# Reading a minibinder's interface, mutation by mutation

The target is a sulfatase-modifying factor enzyme domain-containing protein from Planctomycetota, possibly just one domain of it.

Target sequence: MLVTDSIRFGHFHYDSFEAIPDFRSQRYLPTAASNIEMHKHANGYRARYDISAADFEAYLDGLWTQYGEHSAVERGGFMDEGQTVSPELFNHTFDGLNWTCPATAIVYYSPSEGDGGGATYYYDADAGLMFQRTGFW

Starting 82-residue minibinder: MKELMEVSEEVVEELYPEFKVINVFGAFASKKKIYNIKVVVKDKNGDFYWIAIKIDKKDEDNMEEVAREKFKKAKFHYDSPN

Modelled complex:
Amino acid sequence: MLVTDSIRFGHFHYDSFEAIPDFRSQRYLPTAASNIEMHKHANGYRARYDISAADFEAYLDGLWTQYGEHSAVERGGFMDEGQTVSPELFNHTFDGLNWTCPATAIVYYSPSEGDGGGATYYYDADAGLMFQRTGFW
Amino acid sequence: MKELMEVSEEVVEELYPEFKVINVFGAFASKKKIYNIKVVVKDKNGDFYWIAIKIDKKDEDNMEEVAREKFKKAKFHYDSPN
């Protein structure tokens, strides 16, 4: 359904990407995501899900190949050391969701829409677990 | 890039001692040859802000001096989790 009157805020669980009923919740979410916990709000969503490193890398590379030319920011260079998120920032970003900051998580970015829209991905490669903040502006 | 991120943390701590640095993020924009640095800070009330700069790759041999001048001019933005 292209337009649904069932877009609601709050907490949702989806076994897979295909179970998600609305485009807003699919935007910036990798199609290989599974076991999806999603907290929807007016300006976006915050999500936790399972995904392999290979599937995430392919998805992110695809996003940047397709949309990167129009991004307000450019894709970062090669980040061999990675960038970790501090527990304090993680807890602020995912406040109230009862999600524990992983011991290590590497931060990745989607292409940016003008001055606002996009996603930040906090990936725990050892666990195959993603934490994602997506904004719509 | 790691060196620039460490320099940026030190510079922001020096310039803005009223804030606690929580995270530093960096990305290199290879097409424009620009380093992008974002520093997330917290004030005494527990509110989060970020401040960001861009440094041209040609200036990488003077990165501390350039970062200091750019962070002096940059503005803090409120960070809300929504």

The target's site includes a loop running through Glu74, Met79, Asp80 and Ser86, a helix bearing Glu88, Leu89 and His92, and strand residues such as Arg133. All structures and binding effects here are computed estimates that experiments would need to confirm. Each trial mutates the working design, the best binder so far.

## Pro81Tyr

Could Pro81Tyr give the binder a tighter hold on the target?

Prediction: No, a looser hold is expected. This loop proline rests against the target's His92 and Thr93. With tyrosine, the binder cannot be placed reliably, perhaps because the tail loses rigidity and gains bulk. Proline stays.

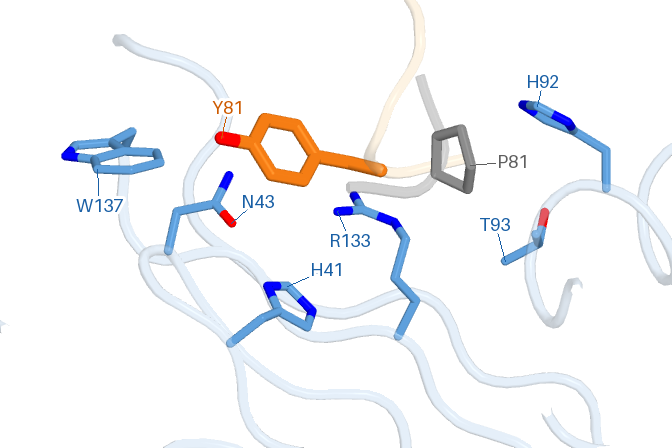
Pro81Tyr near target His92, Thr93 and Arg133, with the old side chain gray, the new one orange and target residues blue. Each close-up shows one of several predicted models, with close polar atoms joined by dashes; the text counts only contacts that most of the models share.

## Phe48Tyr

Would Phe48Tyr tighten or loosen the grip?

Prediction: Loosen it, in the model. Phe48, on the binder's third strand, lies against the target's Glu88, Leu89 and His92. Tyrosine leaves the binding position uncertain, suggesting its hydroxyl fits poorly here. Phenylalanine stays.

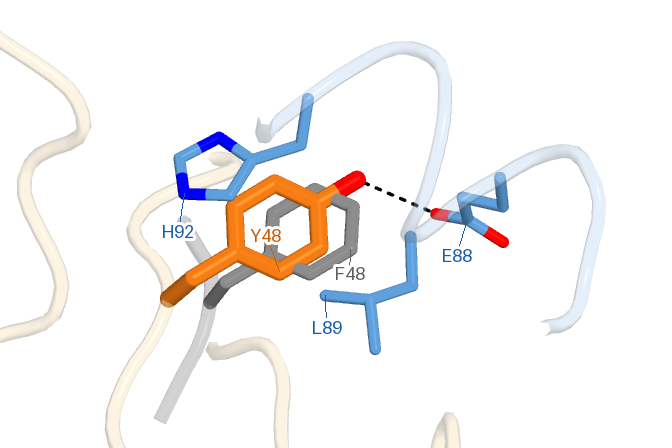
Phe48Tyr beside target Glu88, Leu89 and His92.

## Lys20Gln

After Lys20Gln, does the binder bind more or less avidly?

Prediction: Apparently neither; computed binding is about the same. Lys20, on the first strand, forms a salt bridge with target Glu88, which neutral glutamine only grazes. The binder's Lys42 now leans against that glutamate, possibly compensating. The mutation is not kept.

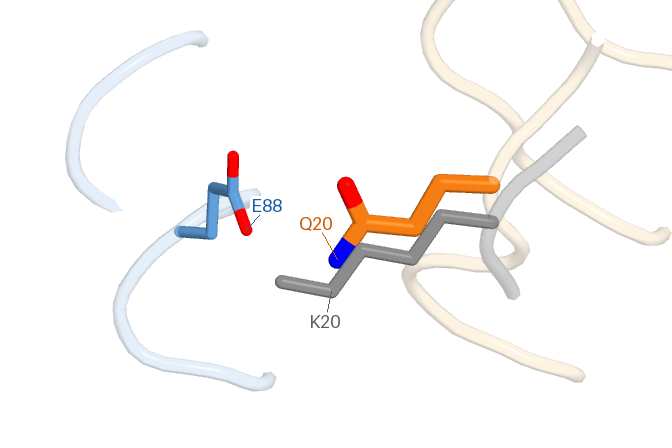
Lys20Gln beside target Glu88.

## Phe48Trp

Does Phe48Trp improve complementarity with the target?

Prediction: No, modelled binding worsens greatly. Phenylalanine's fit against target Glu88, Leu89 and His92 gives way to an unresolved complex. The double ring is probably too large, and the mutation is dropped.

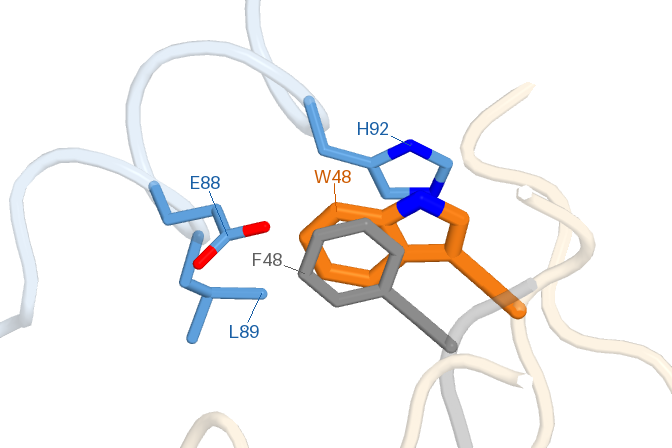
Phe48Trp with target Glu88, Leu89 and His92.

## Phe48Leu

What would Phe48Leu do to complex formation?

Prediction: Complex formation is predicted to be disfavoured, and no dependable arrangement emerges. Leucine is hydrophobic too, but may cover the target's helix less well than a flat ring. Phenylalanine remains.

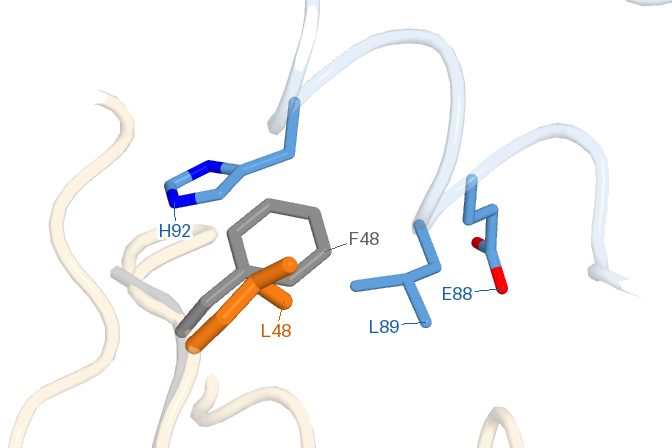
Phe48Leu facing target Glu88, Leu89 and His92.

## Phe25Trp

Could Phe25Trp give the binder a tighter hold?

Prediction: No, the computed hold is looser. Phe25, on the first strand, nestles against the target's nonpolar Leu89 and Val107. Tryptophan makes the docking uncertain, suggesting little room for anything larger. It is dropped.

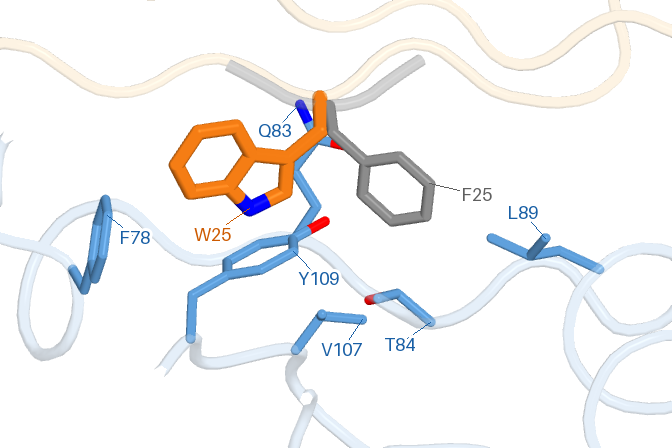
Phe25Trp among target Phe78, Leu89, Val107 and Tyr109.

## Phe28Thr

Would Phe28Thr tighten or loosen the grip?

Prediction: Neither, most likely. This first-strand phenylalanine only skims the target's Arg75 and Gly77, and threonine skims those and Gly76. Binder Met1 also leaves target Met79. The ring seems to contribute little, and the working design is unchanged.

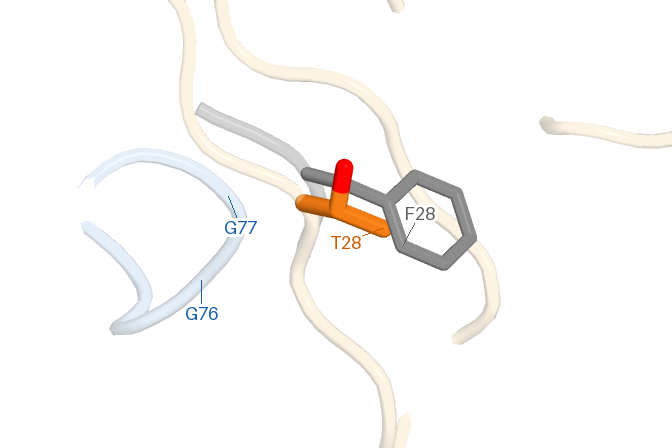
Phe28Thr near target Gly76 and Gly77.

## Ile22Asn

After Ile22Asn, does the binder bind more or less avidly?

Prediction: Less avidly, the model suggests. First-strand Ile22 hydrogen-bonds through its backbone to target Ser86, while its side chain meets Glu88 and Leu89. Asparagine yields no trustworthy placement, plausibly because a polar amide is a poor partner for leucine. Isoleucine stays.

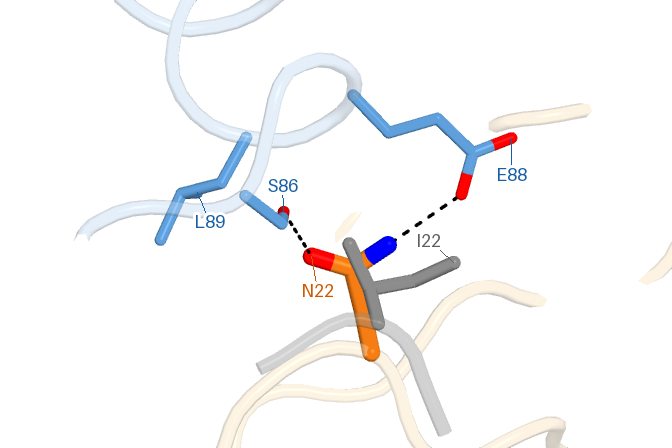
Ile22Asn beside target Ser86, Glu88 and Leu89.

## Ala27Gly

Does Ala27Gly improve complementarity with the target?

Prediction: Yes, computed binding improves greatly. Ala27, on the first strand, brushes target Gly76, Gly77 and Met79; glycine also brushes Phe78 and Asp80. Binder Gly26 gains a backbone-to-backbone hydrogen bond with target Asp80, and binder Ser30's backbone bonds to target Glu74. Binder Phe25 trades target Val107 for Met79, which binder Met1 releases.

Losing the methyl group probably lets the strand flex and settle closer to the target's loop. Gly27 joins the working design.

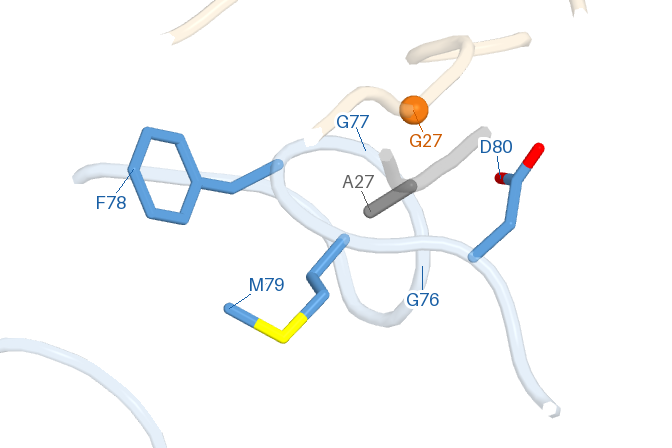
Ala27Gly along target Gly76, Gly77, Phe78, Met79 and Asp80.

## Met1Ala

How would Met1Ala affect complex formation?

Prediction: Complex formation is predicted to be favoured. The binder's N-terminal methionine now makes only glancing contact with target Asp80, whereas alanine hydrogen-bonds to it through the backbone. A smaller side chain may let the chain end approach. Ala1 is carried forward alongside Gly27.

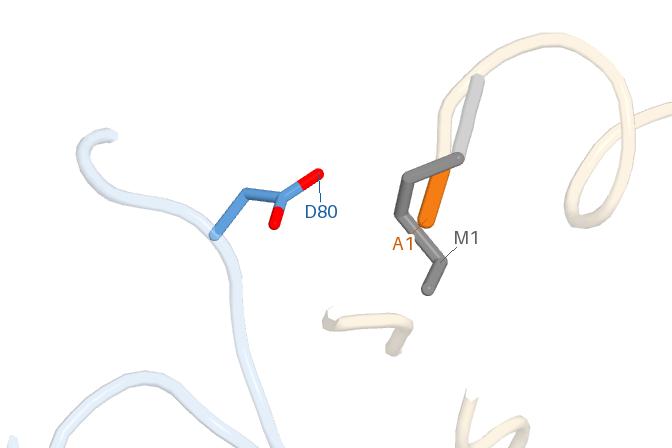
Met1Ala beside target Asp80.

## Ser80Pro

Could Ser80Pro give the binder a tighter hold?

Prediction: No, a looser hold is computed. The backbone of Ser80, in the binder's tail, hydrogen-bonds to target Arg133. Proline loses that bond and just grazes target His92, although binder Asn82 gains contact with target Arg46. Proline's ring may force an unsuitable backbone shape. Serine stays.

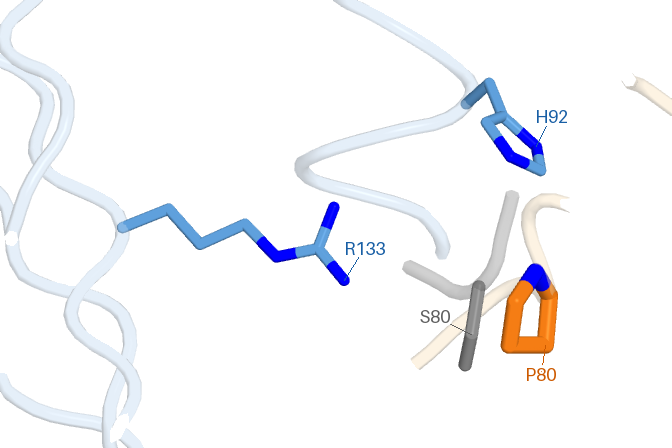
Ser80Pro near target His92 and Arg133.

## Phe25Tyr

Would Phe25Tyr tighten or loosen the grip?

Prediction: Loosen it sharply, by the model's estimate. Phe25 now sits against target Met79 and Leu89, and with tyrosine no convincing complex emerges. As with tryptophan, added size and a polar group seem ill suited to this greasy patch. Phenylalanine remains.

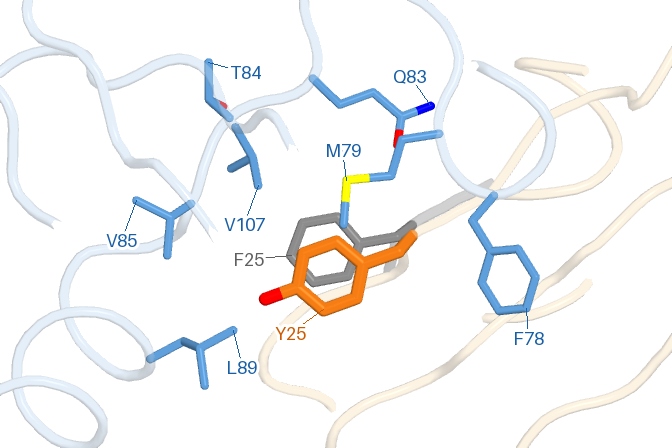
Phe25Tyr, laid onto the earlier design's pose, among target Phe78, Met79, Leu89 and Val107.

## Asn23Gln

After Asn23Gln, does the binder bind more or less avidly?

Prediction: Far less avidly, it is estimated. First-strand Asn23 hydrogen-bonds to the target's backbone at Thr84 and Ser86 and to Ser86's side chain, while touching Val85 and Leu89. Glutamine leaves the binder's position in doubt; its extra methylene probably carries the amide past these partners. Asparagine stays.

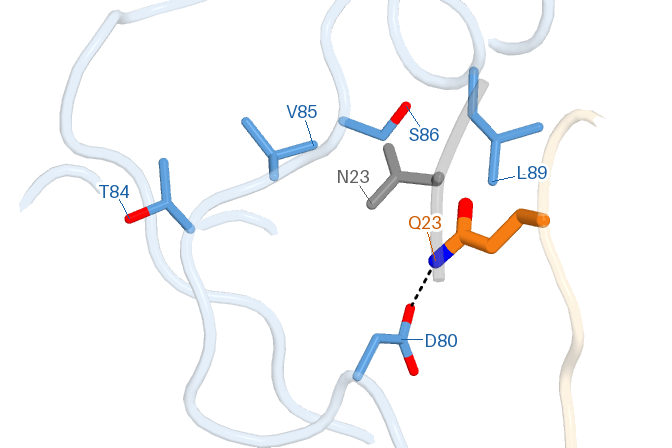
Asn23Gln with target Thr84, Val85, Ser86 and Leu89.

## Met5Lys

Does Met5Lys improve complementarity with the target?

Prediction: No, modelled binding worsens. Met5, in the binder's first helix, rests on target Gln83. Lysine hydrogen-bonds to Gln83 and forms a salt bridge with target Asp80, so the contacts do not explain the decline. Stripping water from a charge may cost more than these bonds return. Methionine stays.

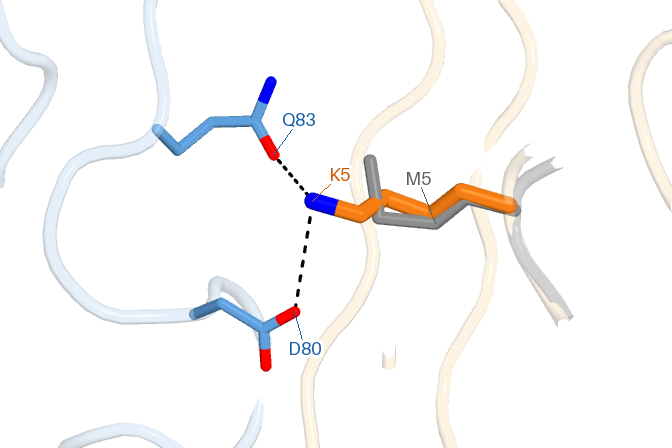
Met5Lys near target Asp80 and Gln83.

## Phe48Met

What would Phe48Met do to complex formation?

Prediction: Complex formation is expected to be disfavoured. Methionine touches the same target residues, Glu88, Leu89 and His92, so contacts alone give no explanation. Together with tyrosine, tryptophan and leucine, it suggests that phenylalanine's particular size and shape matter. The mutation is dropped.

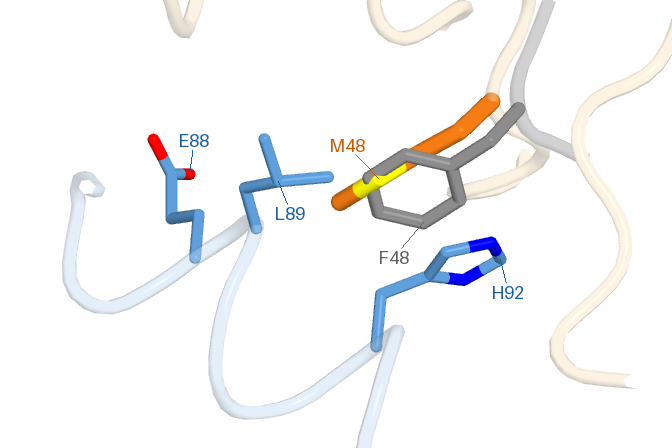
Phe48Met against target Glu88, Leu89 and His92.

## Val24Ile

Could Val24Ile give the binder a tighter hold?

Prediction: No, the computed hold stays similar. Both branched side chains at this first-strand position only graze target Gln83, so the extra carbon seems to add little. Valine stays.

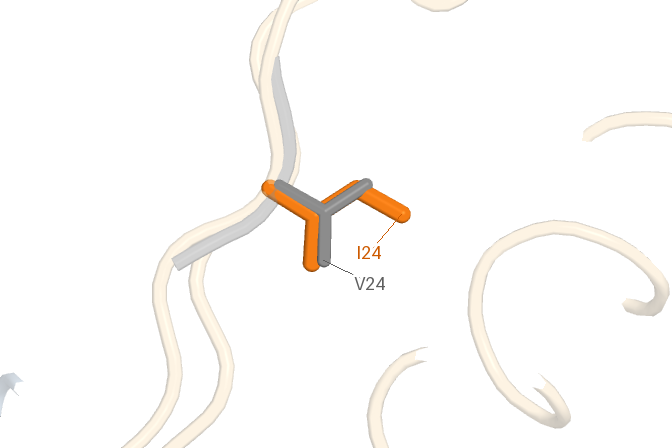
Val24Ile, with no target residue close enough to be drawn.

## What the target asks of a binder

The best design carries Ala27Gly and Met1Ala. It is predicted to bind far better than the starting binder, with a confidently modelled interface.

Final sequence: AKELMEVSEEVVEELYPEFKVINVFGGFASKKKIYNIKVVVKDKNGDFYWIAIKIDKKDEDNMEEVAREKFKKAKFHYDSPN

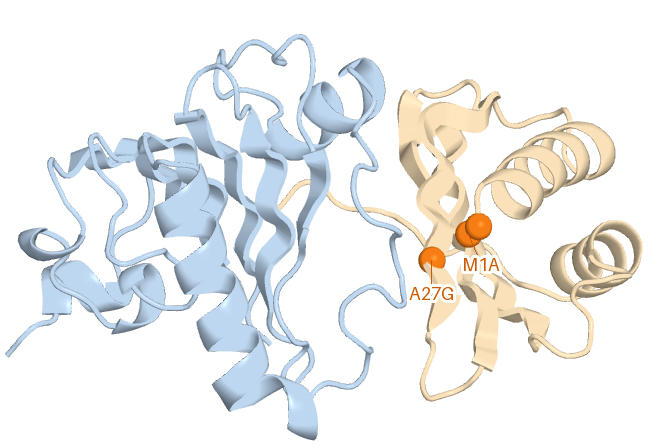
The final complex, with the target pale blue, the binder pale orange and side chains that differ from the start as orange spheres.

The predictions favour a hydrophobic group of binder residues around target Leu89: isoleucine at 22 and phenylalanine at 25 and 48. Beside them, the short amide of Asn23 suits the target's Thr84 and Ser86.

Along the target's loop, they favour small residues that allow backbone hydrogen bonds: Gly27, which pairs with target Phe78 in the final model, and Ala1, which reaches target Asp80. In the binder's tail, they favour keeping Ser80 by target Arg133 and Pro81 by target His92. Binder positions 20, 24 and 28 tolerate the substitutions tried.

They argue against enlarging or replacing the phenylalanines at 25 and 48, making 22 polar, lengthening 23, or putting proline at 80. They also disfavour lysine at 5, even though it adds a salt bridge.